# A nanobody against an ACT domain protein

The surface this nanobody covers is made of β-strands, neighboring loops and the end of a helix, and it mixes nonpolar side chains with charged groups and exposed backbone. It belongs to an ACT domain-containing protein from Pseudonocardia sulfidoxydans.

Target sequence, possibly a single domain of the protein: MTALLSDRAAAPAVTYPSHRRVTAYVAGGLDGVLRVVTMLRGRRYKVRDLSVEVCDGVVESVVSCTVALTADEAALLVERLRRMPAVVSAEQV

Starting nanobody: QVQLQESGGGLVQAGGSLRLSCAASGSLISKNAITWYRQAPGKQREWVATMNTAGNTAYASSVEGRFTLSRDNAKNTVYLQMNSLKPEDTAVYYCNLFLGGRRYWGQGTQVTVSS

Backbone model:
């Protein structure tokens, strides 16, 4: 508690987690979806309201979730998703 | 305007190789995921491979180990190197760009692999 108050002079702007919606469009059907969900679990994101639409063929599957993240953490998650091999697109909504 | 043009298709003997190209308008290759699909006669179009903006690739199990994606951002082009071709690879190959929730398709290039 006290440490937060004592660091006032050098502190950057305070950023707080908020609930942020993130969506990934994933190729490869269920296997692609599983990779995304496995990454979310493995990195211990606090996921809420996970929705998944699995599609085979030419339509990408959609993985959406709400996560409690700061703006910087959400940007990192979106970039992490975009780097995953089967992820075609990812965005914060 | 989004425009995609495939090229490099042709007739090749089984075991042979071809390199397909997908040229895009603007700087779209470096900023978007590019996906290859193929459609054999009488079948539905199926996913082949994807390269995302980071250059990471994923392949359908039927082509993994034989097909390789690469890109040249200066030429705004993605390449699909197809090695060890089999008759079952015979199809029209399409490149696709996913942008703003929409798919943009090229006209396709025919690949025919003879026994």
């Amino acid at each position: 508690m006290t440490a937060l108050l004592s660091d006032r002079a050098a502190a950057p702007a305070v950023t707080y987690p908020s609930h942020r919606r993130v969506t990934a469009y994933v190729a490869g059907g269920l296997d692609g979806v599983l990779r995304v969900v496995t990454m979310l679990r493995g990195r211990r994101y606090k996921v809420r309201d996970l929705s998944v639409e699995v599609c085979d063929g030419v339509v990408e599957s959609v993985v959406s979730c709400t996560v409690a993240l700061t703006a910087d953490e959400a940007a990192l998650l979106v970039e992490r998703l975009r780097r995953m091999p089967a992820v075609v697109s990812a965005e914060q909504v | 305007q989004v425009q995609l043009q495939e090229s490099g298709g042709g007739l090749v003997q089984a075991g042979g190789s071809l390199r397909l190209s997908c040229a895009a308008s603007g700087s779209l290759i470096s900023k978007n995921a590019i996906t290859w699909y193929r459609q054999a006669p009488g079948k539905q179009r199926e996913w082949v491979a994807t390269m995302n903006t980071a250059g990471n690739t994923a392949y359908a199990s039927s082509v993994e180990g034989r097909f390789t994606l690469s890109r040249d951002n200066a030429k705004n082009t993605v390449y699909l190197q197809m090695n060890s071709l089999k008759p079952e690879d015979t199809a029209v190959y399409y490149c696709n760009l996913f942008l703003g929730g929409r798919r943009y398709w090229g006209q396709g290039t025919q690949v025919t692999v003879s026994s």

Nothing here is measured in the lab: the structures are computed, and each effect is judged from a model's assessment of the interface. Residues are numbered sequentially along each chain, without an antibody numbering scheme. Each design is built on the best one so far, the current lead, and compared with it.

## CDR1 and CDR2 at the helix end

We begin with A54V. In the starting nanobody, Ala54 of CDR2 rests against Arg83, at the end of the target's helix. The predicted effect is positive, and this design becomes the current lead. Valine touches the same arginine and may cover a little more of its aliphatic stem, though it finds no new partner.

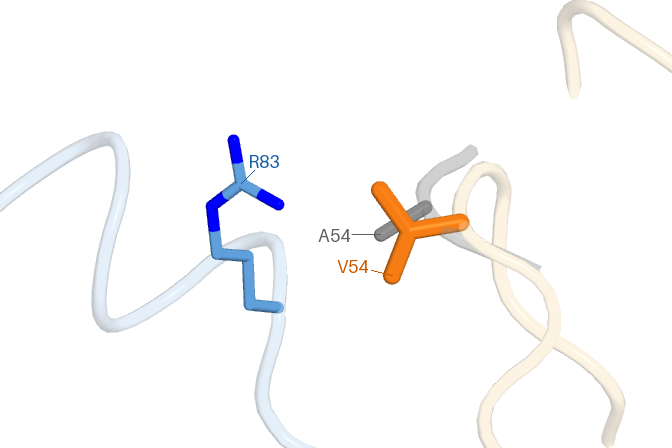
A54V beside target Arg83, with the old side chain in gray, the new one in orange and target residues in blue, as in all the close-ups. Throughout, dashed lines are the polar contacts of just the one model drawn; the text counts only contacts that most of the models share.

A33P changes a CDR1 alanine that lies against the target's Val88. The calculation strongly disfavors it, and the model cannot place the binder with confidence. Proline removes a backbone NH and restricts the chain, which may distort the base of CDR1.

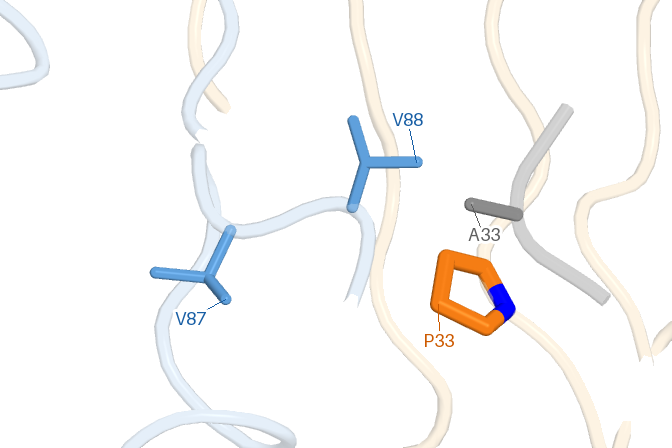
A33P with target Val87 and Val88.

Asn52 of CDR2 forms hydrogen bonds to the backbone of target Arg82, Arg83 and Met84, and N52D turns its amide into a carboxylate. The predicted effect is strongly negative, with no reliable binding mode. Helix ends of this kind typically expose carbonyl oxygens. Asparagine can donate hydrogen bonds to them, whereas aspartate, despite its similar shape, would probably repel them.

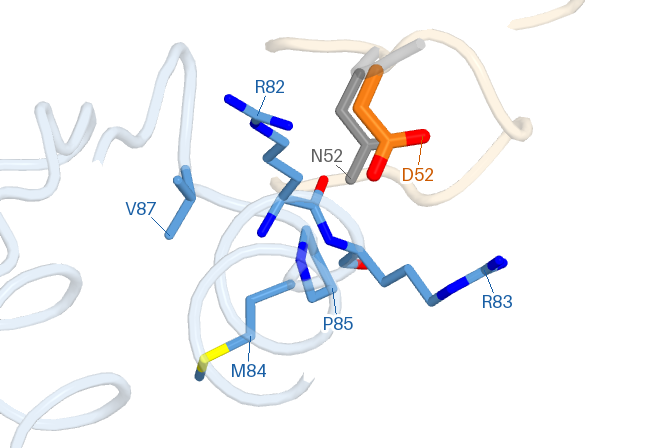
N52D overlaid on the lead's pose, with target Arg82 through Pro85 and Val87.

N52Y puts an aromatic ring in place of that same backbone-bonding asparagine. It too is heavily disfavored by the calculation, and the pose is uncertain. Tyrosine has a donor, but at the far end of a large ring, so both reach and bulk are likely unsuitable.

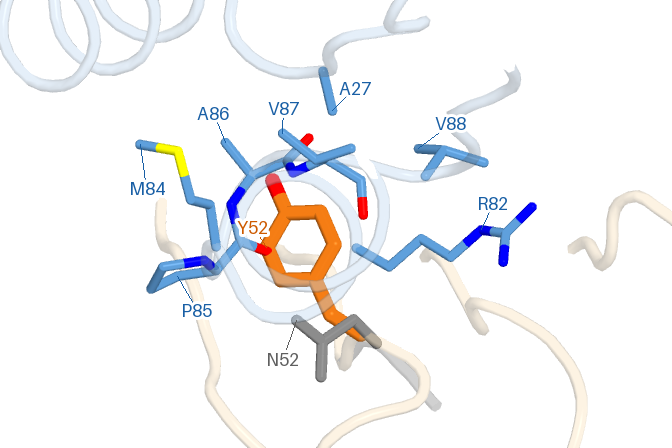
N52Y overlaid on the lead's pose, with target Ala27, Arg82 and Met84 through Val88.

## CDR3 and the target's glutamates

G101R adds a long, positive side chain in CDR3, where Gly101 has no lasting contact with the target. The calculation favors it, and it joins Val54 in the current lead. Arg101 lies against target Tyr25, hydrogen-bonds to it and forms a salt bridge with Glu91. The gain plausibly comes from one side chain serving both an aromatic ring and an acid.

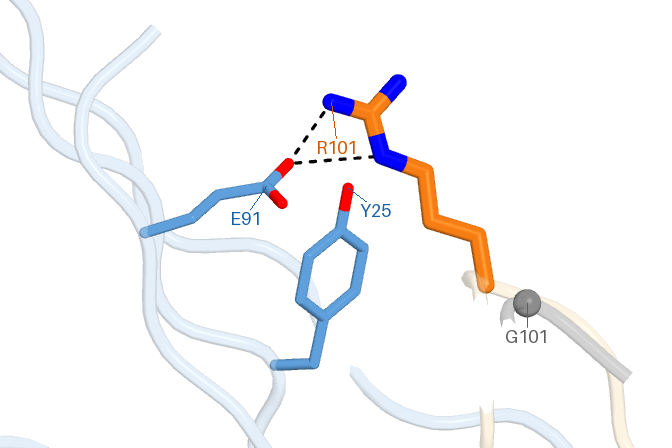
G101R with target Tyr25 and Glu91.

Nearby, L99E replaces a CDR3 leucine that makes no consistent target contact. The predicted effect is about neutral, so the current lead keeps leucine. Glutamate also stays clear of the target, which probably explains why so large a chemical change matters so little.

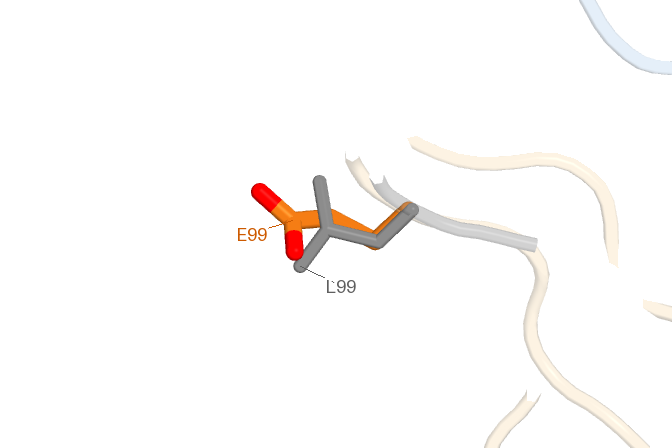
L99E, with no target residue near enough to be drawn.

The next design combines I29V + L99E + R103N. Ile29 in CDR1 and Leu99 have no steady target partners, while Arg103 in CDR3 leans on target Val59 and forms a salt bridge with Glu60. The predicted effect is strongly positive, and all three substitutions enter the current lead. Asn103 hydrogen-bonds to Glu60, framework Tyr37 gains contact with Val59, and Val29 and Glu99 remain off the interface. A shorter polar residue at 103 may let the surfaces settle together. That is only an inference: L99E is neutral alone, but the other two substitutions are never tested separately.

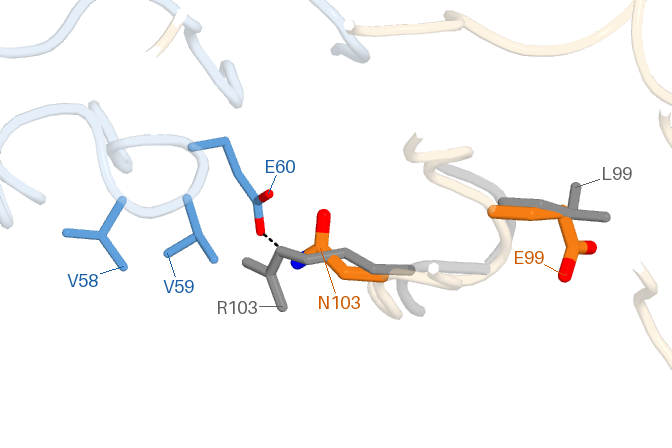
R103N and L99E with target Val58, Val59 and Glu60.

N103I exchanges the asparagine bonded to target Glu60 for a branched hydrocarbon. The calculation disfavors this by a wide margin. Isoleucine only grazes Glu60. The binder's Tyr37 and Asn96 now hydrogen-bond to that glutamate, and its Asn52 touches target Pro85, but these additions do not compensate. Position 103 seems to need a polar partner for the acid, which both arginine and asparagine supply.

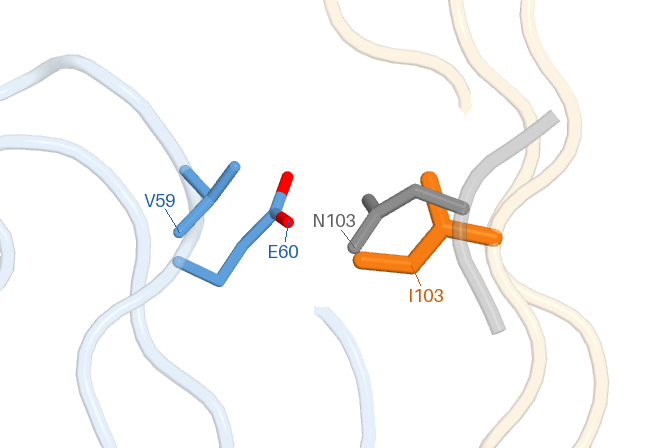
N103I with target Val59 and Glu60.

## The strand face and its margins

T50A + N56D + F98H alters two loops at once. In CDR2, Thr50 brushes target Ala27, Pro85 and Val88, while Asn56 bonds to the Arg83 backbone and rests on Pro85. In CDR3, Phe98 sits on target Tyr25, Glu60, Val88 and Ser89. The predicted effect is sharply negative, and no dependable pose emerges. An acid near the target's backbone or a more polar ring on the strands could each be costly, but their effects cannot be separated.

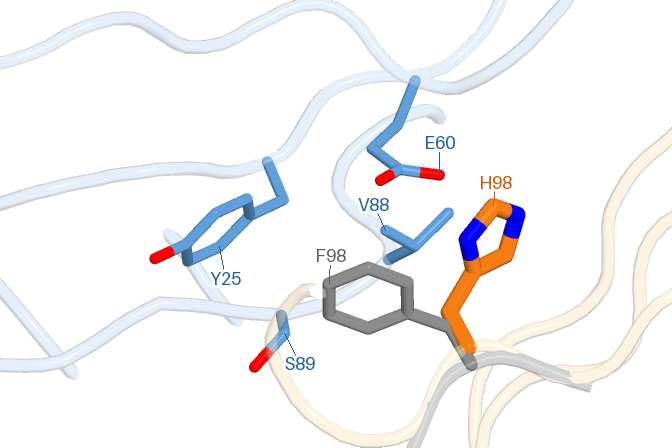
F98H from the triple substitution, overlaid on the lead's pose, with target Tyr25, Glu60, Val88 and Ser89.

F98Y adds just a hydroxyl to the ring lying across those four target residues. This design is strongly disfavored by the calculation. Tyrosine keeps all four partners, while binder Tyr37 loses target Val59 and binder Trp105 picks up Val58. These shifts do not readily explain so large a drop, although the hydroxyl may be hard to accommodate in a close-fitting site.

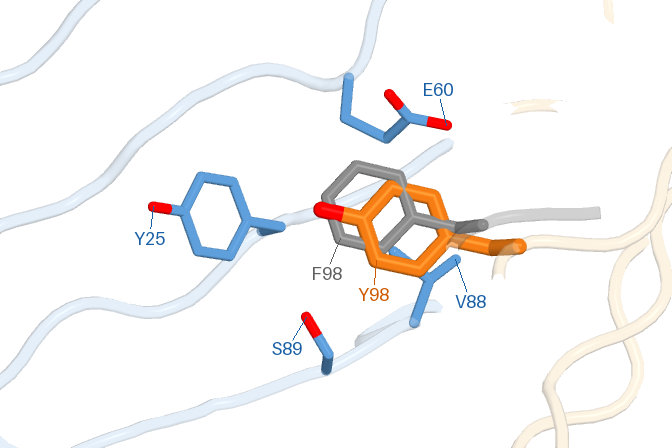
F98Y with target Tyr25, Glu60, Val88 and Ser89.

V54A restores the original alanine where the binder's valine meets target Arg83. The calculation is essentially indifferent, and Val54 stays in the current lead. Alanine still touches the arginine. Valine's earlier advantage therefore appears to depend on the rest of the sequence.

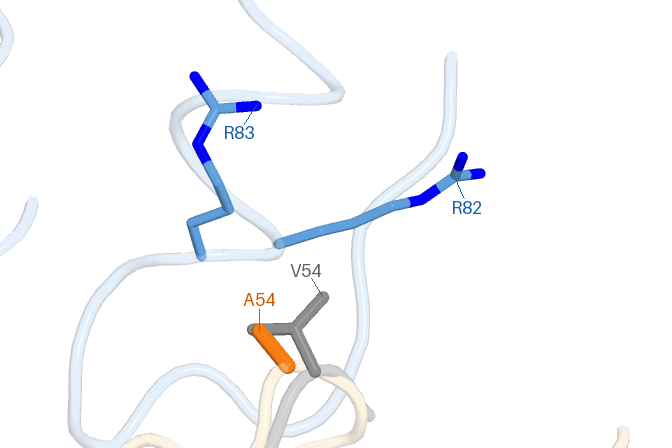
V54A with target Arg82 and Arg83.

With R101Y, a tyrosine replaces the CDR3 arginine that rests on target Tyr25 and pairs with Glu91. The predicted effect is negative. The new ring contacts both residues and hydrogen-bonds to Glu91, but a neutral hydroxyl is probably an incomplete replacement for the salt bridge.

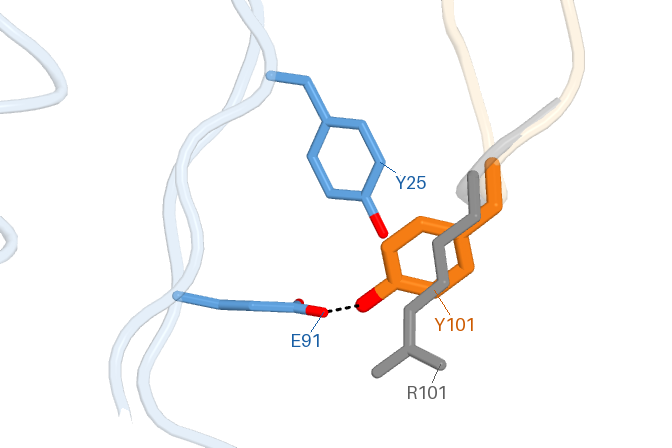
R101Y with target Tyr25 and Glu91.

A33M lengthens the small CDR1 side chain that faces target Val88. It is heavily disfavored by the calculation, which gives no trustworthy placement of the binder. There is probably room here for little more than a methyl group. With the proline result, this suggests that both size and backbone geometry matter at 33.

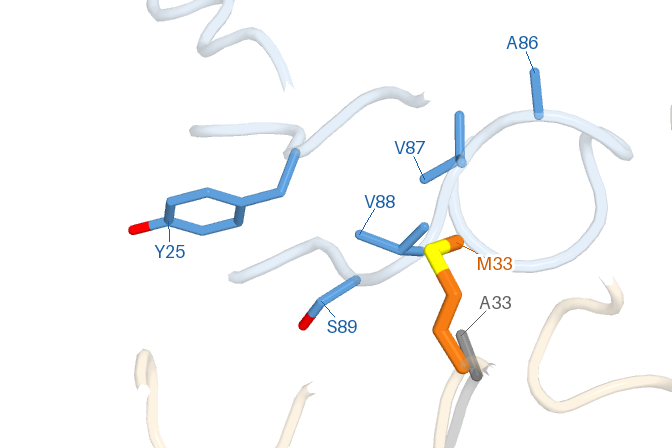
A33M overlaid on the lead's pose, with target Tyr25 and Ala86 through Ser89.

## CDR2 and CDR3 along the target's loops and strands

Ala58 of CDR2 lies against Pro85 and Ala86 in the loop after the target's helix, and A58P makes it a proline. The predicted effect is strongly negative, leaving the pose unresolved. Proline may disturb the binder's strand at this point or crowd the target loop. With only this replacement tried, we cannot tell which.

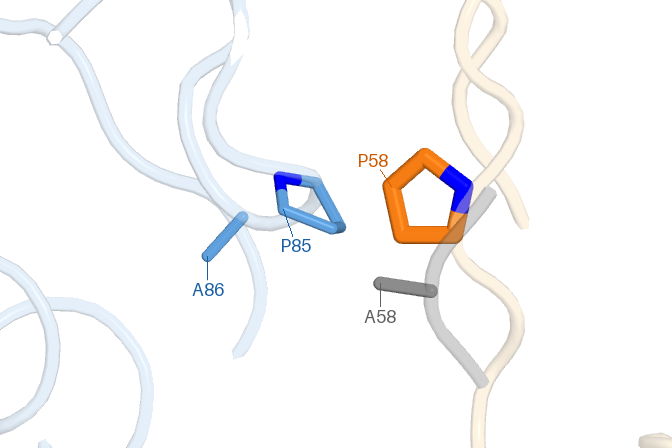
A58P with target Pro85 and Ala86.

N52H + T53S + T57H changes three CDR2 residues. Asn52 bonds to the backbone of target Arg82 through Met84, Thr53 lightly touches Arg82 and Val88, and Thr57 skims Pro85. The calculation strongly disfavors the combination and settles on no convincing complex. Losing Asn52 is a plausible cause given the single substitutions there, but the threonine changes may also contribute.

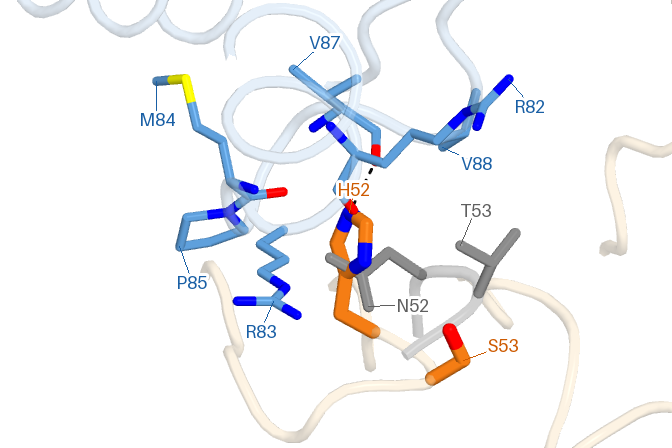
N52H and T53S with target Arg82 through Pro85, Val87 and Val88.

F98V puts a small aliphatic group in place of the CDR3 ring spanning target Tyr25, Glu60, Val88 and Ser89. Here the predicted effect is large and negative. Valine reaches only Val88, and the binder also loses the Tyr37 contact with Val59, the Arg101 salt bridge to Glu91 and the Asn103 bond to Glu60. The phenyl ring thus seems to position its neighbors as well as cover the strands.

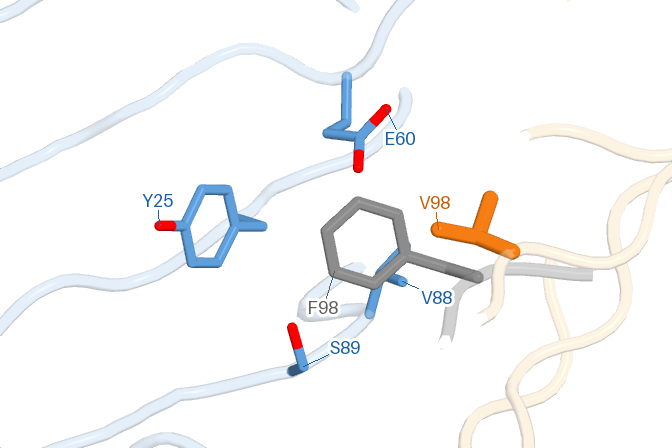
F98V with target Tyr25, Glu60, Val88 and Ser89.

R101F substitutes a plain aromatic ring for the arginine that engages target Tyr25 and Glu91. The design is strongly disfavored by the calculation. Phenylalanine touches both residues but offers the acid no polar interaction, and binder Tyr37 loses Val59. The series suggests that Glu91 is best met by a positive charge, less well by a hydroxyl and poorly by a bare ring.

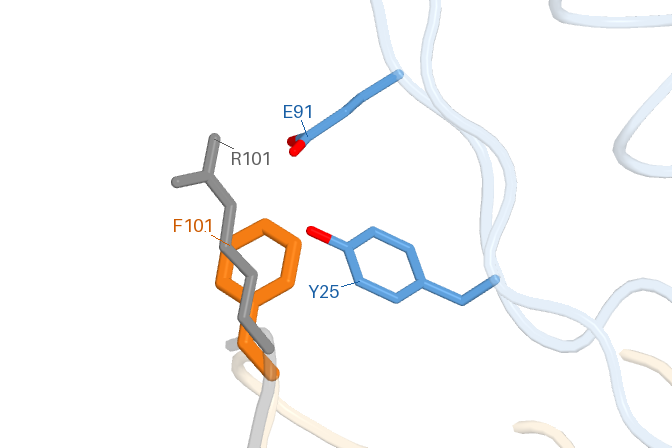
R101F with target Tyr25 and Glu91.

T50M + N52W + F98Y enlarges three binder residues: Thr50, which grazes target Ala27, Pro85 and Val88; Asn52, bonded to the backbone at the helix end; and Phe98 on the strand face. The predicted effect is strongly negative, and the binding mode is uncertain. F98Y is already costly alone, and tryptophan at 52 probably crowds the helix end. The role of Met50 remains unknown.

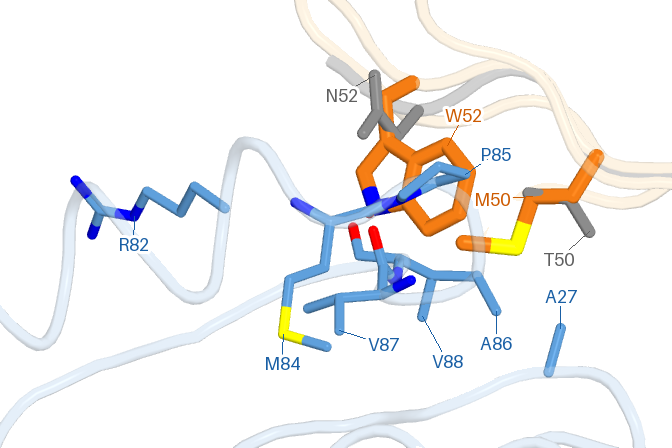
N52W and T50M overlaid on the lead's pose, with target Ala27, Arg82 and Met84 through Val88.

## What the target asks of a binder

The best design overall carries I29V + A54V + L99E + G101R + R103N. The calculation strongly favors it over the starting nanobody and models its interface with confidence.

Its sequence: QVQLQESGGGLVQAGGSLRLSCAASGSLVSKNAITWYRQAPGKQREWVATMNTVGNTAYASSVEGRFTLSRDNAKNTVYLQMNSLKPEDTAVYYCNLFEGRRNYWGQGTQVTVSS

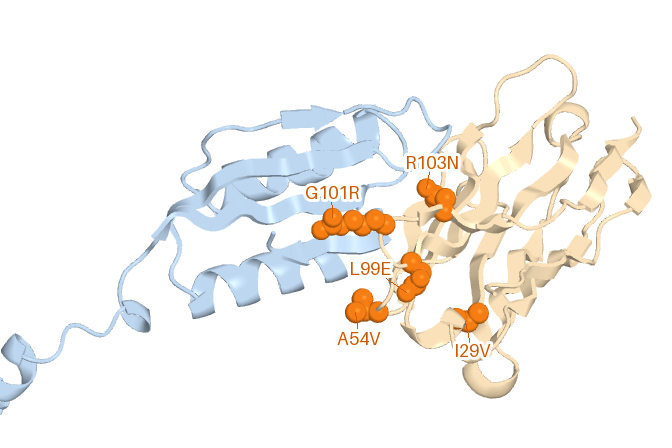
The whole final complex, with the target in pale blue, the binder in pale orange and side chains that differ from the start as orange spheres.

At the helix end, the predictions favor a compact, neutral hydrogen-bond donor, Asn52, facing the backbone of target Arg82 through Met84. On the strands they favor Phe98, a full ring without a hydroxyl, over target Tyr25, Glu60, Val88 and Ser89. The target's glutamates are best served by polar partners, with Arg101 for Glu91 and Asn103 for Glu60. Alanine suits binder position 33 against Val88 and position 58 against Pro85 and Ala86.

Binder positions 54 and 99 look more tolerant. Asn56 contacts target Arg83 and Pro85, and framework Tyr37, Gln44 and Trp47 cover the target loops at Ala27 to Gly28 and Gly57 to Val59, but none of these binder residues is tested individually.

The predictions argue against proline at binder positions 33 and 58, added bulk at 33, an acid or a large ring at 52, tyrosine or valine at 98, and nonpolar side chains facing the glutamates from 101 or 103.